Interviewer: The target is a DUF1353 domain-containing protein: MALDTSWCIKGGSRGYVTTRTVTWHLMWKTSPFVLTIPPGREFESSVPRVLQWIWSPDDPYYLKAALIHDTLLENGSRAFEADAQWRAAALSDHAPPLRTTIAFVAMWARRLGQSALGL

The starting binder is an antibody Fv: VH: QVQLQESGAGLVKPSETLSLTCGVAGGSISKYLWSWIRQPPGKGLEWIGEIYSSGSTNYNPSLKSRVTISVDTSKSQFSLKLSSVTAADTAVYYCAREDANTEYHGGFDYWGQGTLVTVSS VL: DIQMTQSPSILSASVGDRVTITCRASQSIYKALAWYQQKPGKAPTLVIYDASTLHSGVPSRFSGTESGTEFTLTISSLQPDDFATYYCQQLLSDHRTFGQGTKLEIK

Predicted structure:
Amino acid sequence: MALDTSWCIKGGSRGYVTTRTVTWHLMWKTSPFVLTIPPGREFESSVPRVLQWIWSPDDPYYLKAALIHDTLLENGSRAFEADAQWRAAALSDHAPPLRTTIAFVAMWARRLGQSALGL
Amino acid sequence: QVQLQESGAGLVKPSETLSLTCGVAGGSISKYLWSWIRQPPGKGLEWIGEIYSSGSTNYNPSLKSRVTISVDTSKSQFSLKLSSVTAADTAVYYCAREDANTEYHGGFDYWGQGTLVTVSS
Amino acid sequence: DIQMTQSPSILSASVGDRVTITCRASQSIYKALAWYQQKPGKAPTLVIYDASTLHSGVPSRFSGTESGTEFTLTISSLQPDDFATYYCQQLLSDHRTFGQGTKLEIK
Repeated sequence: MALDTSWCIKGGSRGYVTTRTVTWHLMWKTSPFVLTIPPGREFESSVPRVLQWIWSPDDPYYLKAALIHDTLLENGSRAFEADAQWRAAALSDHAPPLRTTIAFVAMWARRLGQSALGL
Repeated sequence: QVQLQESGAGLVKPSETLSLTCGVAGGSISKYLWSWIRQPPGKGLEWIGEIYSSGSTNYNPSLKSRVTISVDTSKSQFSLKLSSVTAADTAVYYCAREDANTEYHGGFDYWGQGTLVTVSS
Repeated sequence: DIQMTQSPSILSASVGDRVTITCRASQSIYKALAWYQQKPGKAPTLVIYDASTLHSGVPSRFSGTESGTEFTLTISSLQPDDFATYYCQQLLSDHRTFGQGTKLEIK
């Protein structure tokens, strides 16, 4: 299935902006818990410098993941929950499963490391 | 080059369903957004809705309850159904292609010639 | 919904004139704007996309500019073939809203 890039464009102060409504079902494919993101929503796709060897912030496979992660954090979701939805969203866009899982584990390891150091 | 052609009945009775098909020739239906637009006689353009080759749709909010757009990729066609029509739905109906990508806003670069649909009371 | 307000509604001009058509968005749409030309009895044709980029085959006398929420289509030296109705369209939101149109008539 071809990657759908029709829902966002480069622009805005944060790097990307949505150009159509994005709907995401939390936890499982048809769940009643739905995140609805309107068009015109600015978001950024950022990757910590130490993790950029795993994936690029401009990689189109991870743009929806970035949008959903950014939105969940702004809504007050816990970082672990946002990371899990990041992975699910990337896989829904057919991101390489092994690379995506490595990225997810690295995000977790970084958070645990920062917590242990009091950062 | 890509060519789009609308087809369907030119006369529809009130309360019935308007049904049109757009045939796409000379190019891929994948990777693009496919739109329906209408223009009442002597008036401006009104966007009806769009479909991506995956079946994902967006509709004009004022028409959403009456509109269904579908795609048949094996036939390189997409279609419009507008239910419960009235005289206000009399218009020239166009199909069009949009190149929507992350780098630029491509606009509607190919249009069909348009077909007049009259809703007679 | 994002409203697009075109001005003027009707513009009378002579061959060789420089003409300007304006379209104002009700909110920021970045570069998400296209301009179309429509001749009587014909489908619209794309003139400008991405606010300022000329579509393939469109004469260089056409240009598009933007400033904030105001977008301008300019024809530097009007030709007989340019008498038509012009529409702007925003491409940012789900509802791809058109302006009401500007009819360019021969004086």

How does it sit on the target?

Designer: Call the heavy and light chains H: and L:, leave target residues unprefixed, and number each chain sequentially. CDR-H3 lies along T5, S6 and C8 through K10, while CDR-H2 reaches D4 and R20. CDR-L1 meets G12, V17 and E42, and CDR-L3 covers V17, T19 through T21, and P39. All the structures and changes in binding here are predictions, not measurements.

Interviewer: L:D94 rests against R20 and P39 and hydrogen-bonds to T21, including its backbone. Does the L:D94H variant bind more tightly than the start?

Designer: No, it is predicted to bind less tightly. Its pose is uncertain, so the new contacts are unknown. A bulky histidine may be a poor replacement for a small carboxylate accepting hydrogen bonds from T21.

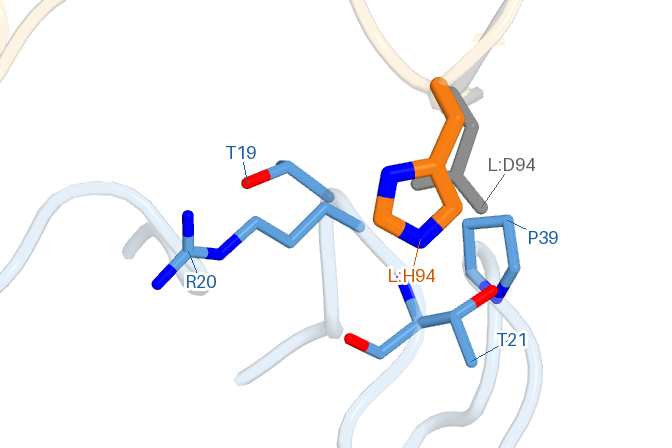
L:D94H laid onto the earlier pose, with the old side chain gray, the new one orange, and target T19, R20, T21 and P39 blue. In every panel, a dashed line is a polar contact in that particular model; the description keeps to bonds found in a majority of the models.

Interviewer: H:T102 touches T5 and C8, and its backbone bonds to that of K10. What does H:T102K do to the interaction?

Designer: It loosens the predicted interaction, so the start remains the running best. There is no reliable pose, though a positive charge may be unwelcome near the nonpolar L63.

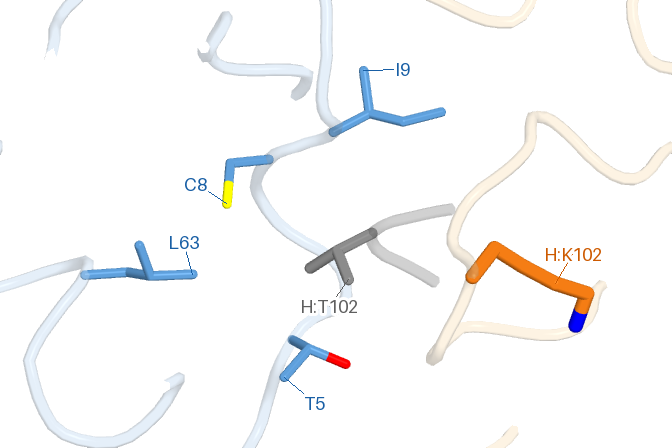
H:T102K laid onto the earlier pose, beside target T5, C8, I9 and L63.

Interviewer: L:L92 leans on V17. Gain, loss or no change from L:L92I?

Designer: A predicted gain, and it is carried forward. Isoleucine only grazes V17 through R20, P39 and G40. Branching nearer the backbone might suit the loop's shape, but the contacts don't explain the improvement.

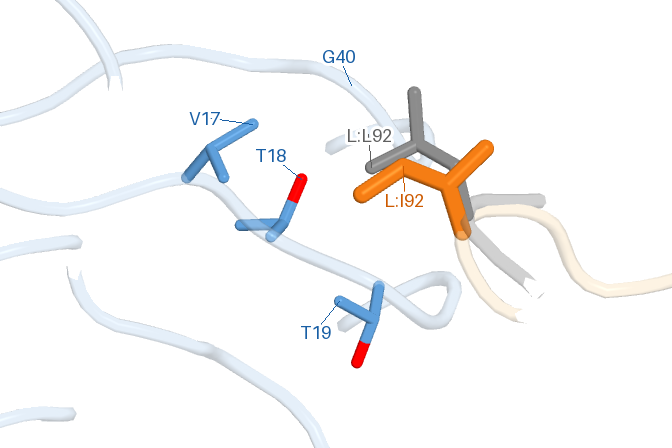
L:L92I with target V17, T18, T19 and G40.

Interviewer: In this design, H:T102 has just its backbone bond to K10. Does the H:T102M variant bind more tightly than the running best?

Designer: Yes, far more tightly in the prediction, and it becomes the running best. Methionine keeps that bond, adds backbone hydrogen bonding to T5, and nestles against T5, P60 and L63. Nearby, H:H105 gains hydrogen bonds to T19 and the S6 backbone, although H:L33 leaves S6 and L:D94 leaves P39. A long, flexible, uncharged side chain probably reaches a nonpolar patch that threonine is too short for and lysine too polar for.

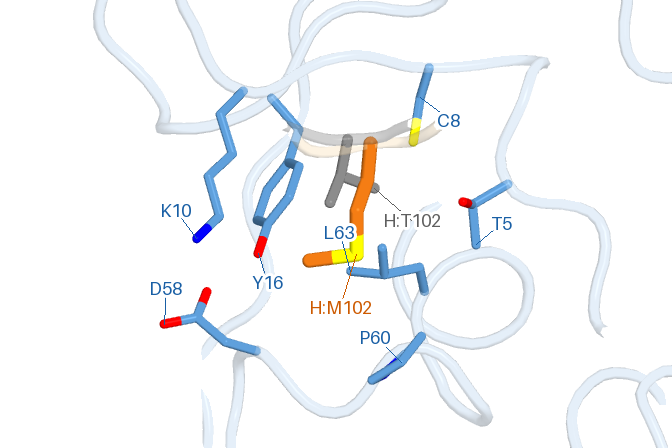
H:T102M among target residues including T5, K10, P60 and L63.

Interviewer: Its neighbour H:N101 only brushes T5, S6, C8 and I9. Say what H:N101W does to the interaction.

Designer: It loosens the modelled interaction greatly. Tryptophan still only skims T5, C8 and I9, and H:L33 returns to S6, so the contacts offer little explanation. Perhaps the loop needs a small residue here to hold its shape.

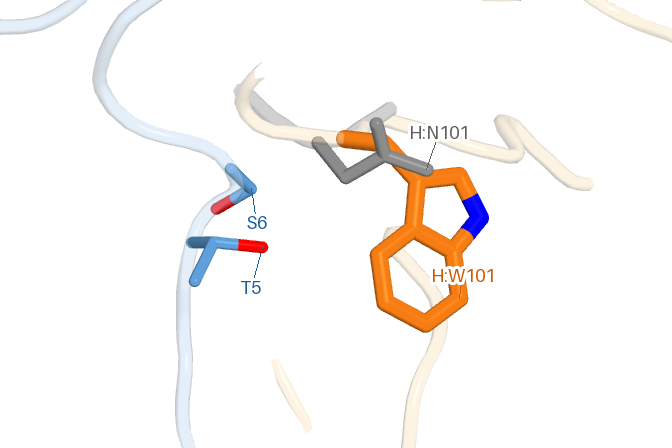
H:N101W beside target T5 and S6.

Interviewer: L:Y30 lies against G12, V17 and E42 and hydrogen-bonds to E42. Gain, loss or no change from L:Y30W?

Designer: A large predicted loss. Tryptophan still touches V17 and E42, but the G12 contact and the hydrogen bond disappear. Tyrosine seems to fit this surface while placing its hydroxyl by the carboxylate, which the larger ring does not reproduce.

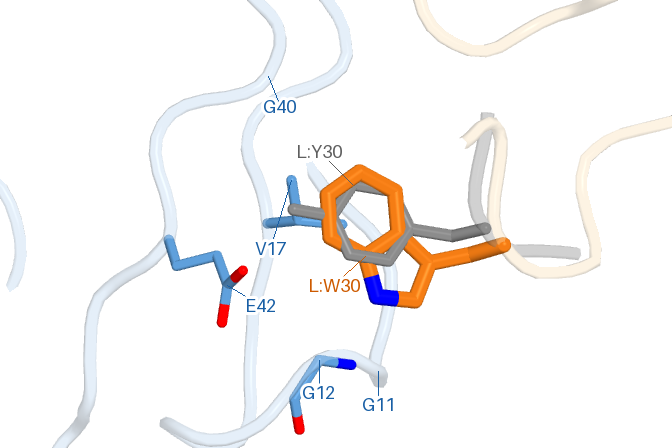
L:Y30W with target G11, G12, V17, G40 and E42.

Interviewer: H:Y52 sits against D4. Does the H:Y52N variant bind more tightly than the running best?

Designer: No, about as tightly, by prediction, so tyrosine stays. Asparagine hardly reaches D4, while L:S93 picks up contact with P39 and L:D94 with R20. The ring's contact with D4 appears to be worth little.

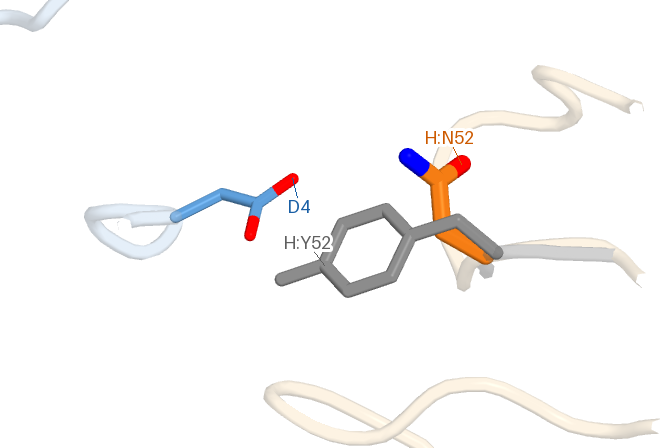
H:Y52N beside target D4.

Interviewer: And what does H:Y52F do, taking just the hydroxyl off that ring beside D4?

Designer: Nothing notable; the computed interaction holds, and the running best is unchanged. Phenylalanine keeps the D4 contact, and H:L33 meets S6. The hydroxyl looks dispensable too.

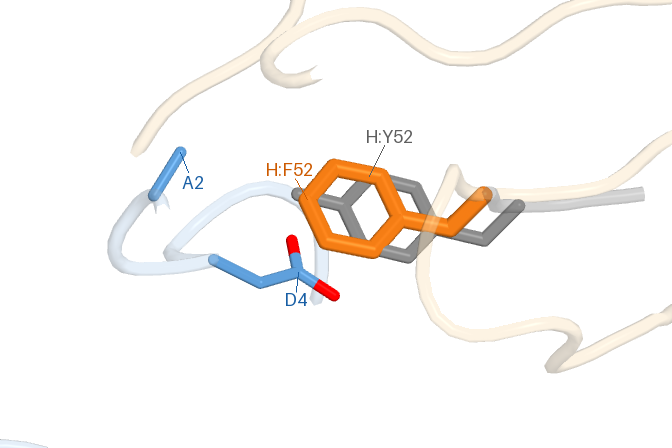
H:Y52F with target A2 and D4.

Interviewer: H:L33 now touches R20. H:H105 lies against S6, I9 and T19, hydrogen-bonding to S6 and T19. L:R96 bonds to the T19 backbone, close to the like charge of R20. Gain, loss or no change from H:L33Y+H:H105R+L:R96L?

Designer: A predicted loss. H:Y33 bonds to D4 and touches S6 and R20, while L:L96 makes no lasting contact. H:R105 bonds to the T19 backbone but gives up S6 and I9, and H:M102 loses a bond to T5. One positive charge leaves R20's surroundings as another arrives. That and the lost histidine contacts may be the cost, but no substitution can be blamed alone.

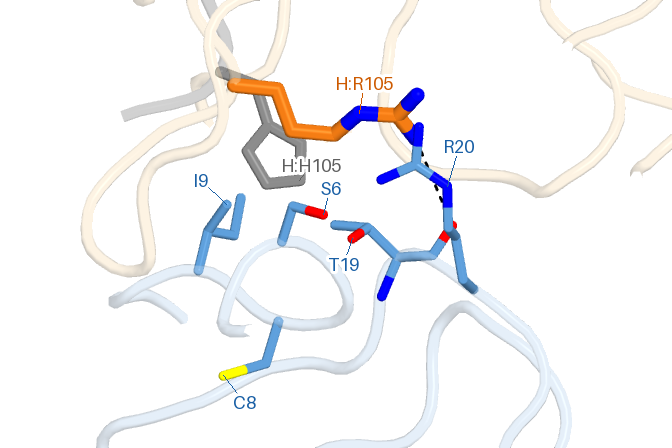
H:H105R with target S6, C8, I9, T19 and R20.

Interviewer: Return to L:Y30, on G12, V17 and E42. Does the L:Y30N variant bind more tightly than the running best?

Designer: No, it is expected to bind less tightly. The antibody takes a different pose, with L:N30 hydrogen-bonded to target D93. This suggests that tyrosine helps anchor the original arrangement, and that a small polar group cannot stand in for it.

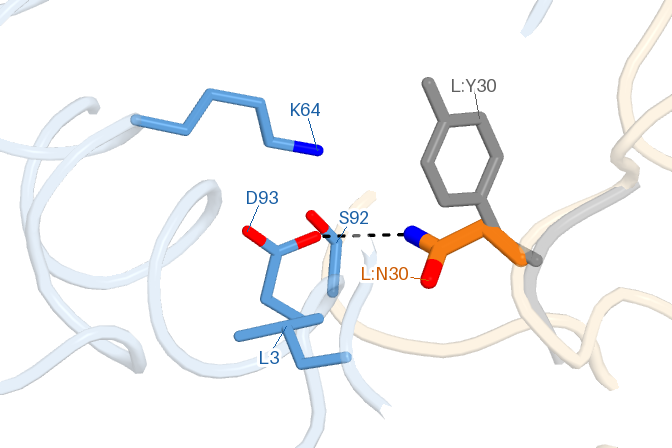
L:Y30N with the old binder laid onto the new pose, near target L3, K64, S92 and D93.

Interviewer: H:Y52 touches D4, H:M102 fits against T5, P60 and L63, and H:H105 spans S6, I9 and T19. Say what H:Y52N+H:M102I+H:H105K does to the interaction.

Designer: It loosens the predicted interaction greatly. H:N52 bonds to D4. H:I102 keeps the nonpolar contacts and the K10 bond but loses the hydrogen bonds to T5. H:K105 keeps the S6 bond but loses the one to T19, and a salt bridge between H:E98 and R20 disappears. Since H:Y52N alone is neutral, suspicion falls on the CDR-H3 substitutions, whose effects cannot be separated.

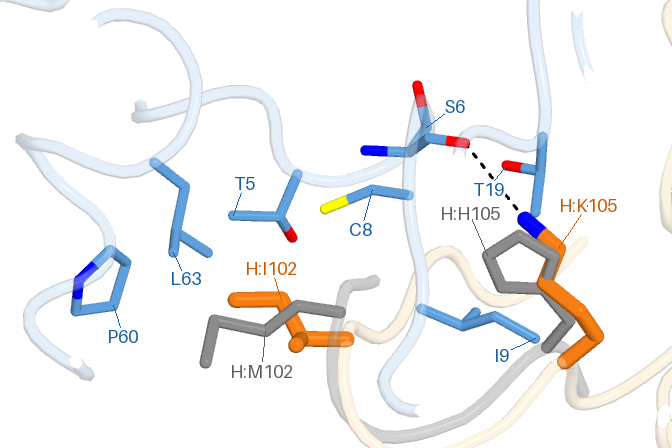
H:M102I+H:H105K among target residues including T5, S6, T19, P60 and L63.

Interviewer: L:A32 has no stable target contact, H:Y52 rests on D4, and L:R96 bonds to T19 beside R20. Gain, loss or no change from H:Y52K+L:A32V+L:R96L?

Designer: A predicted gain, and all three are carried forward. H:K52 forms a salt bridge with D4 and a hydrogen bond to S6, L:V32 reaches I9, and L:L96 just grazes R20. CDR-L3 also gains backbone hydrogen bonds, from L:L91 to R20 and L:S93 to T19, as L:I92 trades V17 for T19. Covering the nonpolar I9 and relieving repulsion at R20 are both plausible reasons, though neither is isolated.

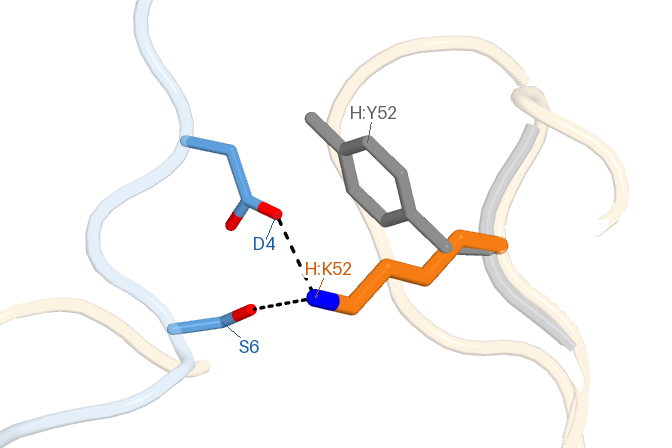
H:Y52K beside target D4 and S6.

Interviewer: H:Y104 only skims I9. Does the H:Y104L variant bind more tightly than the running best?

Designer: No, about as tightly in the prediction, so tyrosine stays. Leucine skims I9 as well, and probably neither side chain contributes much.

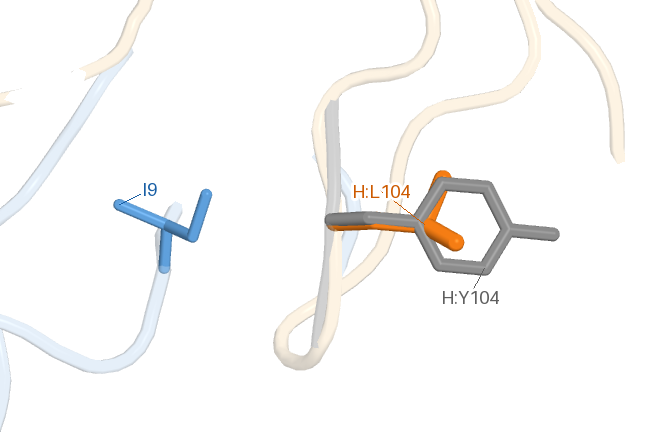
H:Y104L beside target I9.

Interviewer: H:K52 has that salt bridge to D4 and the bond to S6. What does H:K52S do to the interaction?

Designer: Nothing notable; the modelled interaction holds, and lysine stays. Serine has no persistent target contact, H:L33 regains S6, and L:S93 loses a backbone bond to R20. The salt bridge may barely repay the cost of shedding water. That points toward the light-chain substitutions as the source of the earlier combined gain.

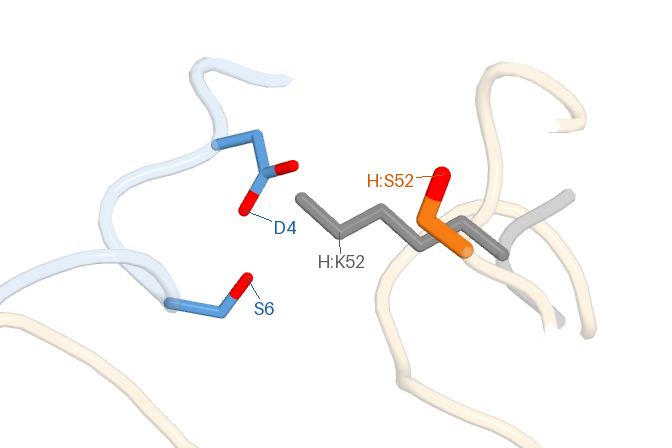
H:K52S beside target D4 and S6.

Interviewer: Which design is best overall?

Designer: The one carrying H:Y52K+H:T102M+L:A32V+L:L92I+L:R96L, which has a confidently modelled interface and is predicted to bind far more tightly than the start: VH: QVQLQESGAGLVKPSETLSLTCGVAGGSISKYLWSWIRQPPGKGLEWIGEIKSSGSTNYNPSLKSRVTISVDTSKSQFSLKLSSVTAADTAVYYCAREDANMEYHGGFDYWGQGTLVTVSS VL: DIQMTQSPSILSASVGDRVTITCRASQSIYKVLAWYQQKPGKAPTLVIYDASTLHSGVPSRFSGTESGTEFTLTISSLQPDDFATYYCQQLISDHLTFGQGTKLEIK

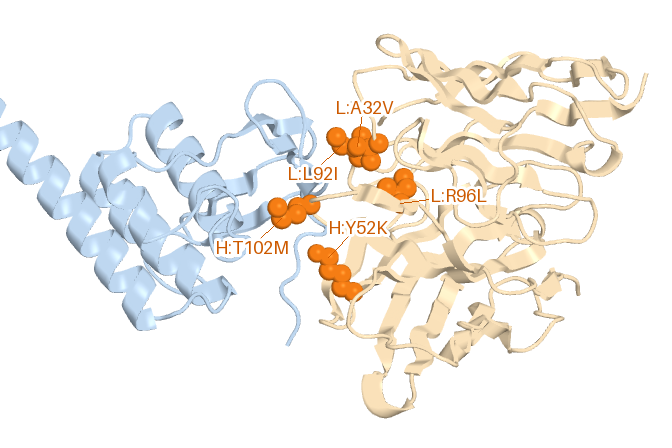
The whole final complex, with the target pale blue, the binder pale orange, and side chains that differ from the start as orange spheres.

Interviewer: So what does this target want from a binder?

Designer: The predictions favor methionine at H:102, reaching P60 and L63 while its backbone pairs with T5 and K10. They favor tyrosine at L:30 for G12, V17 and E42, aspartate at L:94 for T21, and isoleucine over leucine at L:92. With less certainty, because the evidence comes from combinations, they favor histidine at H:105, valine at L:32 against I9, and uncharged leucine at L:96, leaving R20 to pair with H:E50 and H:E98.

H:52 and H:104 tolerate the replacements tried. The predictions argue against tryptophan at H:101, tryptophan or asparagine at L:30, histidine at L:94, lysine at H:102 and, more tentatively, positive charge beside R20.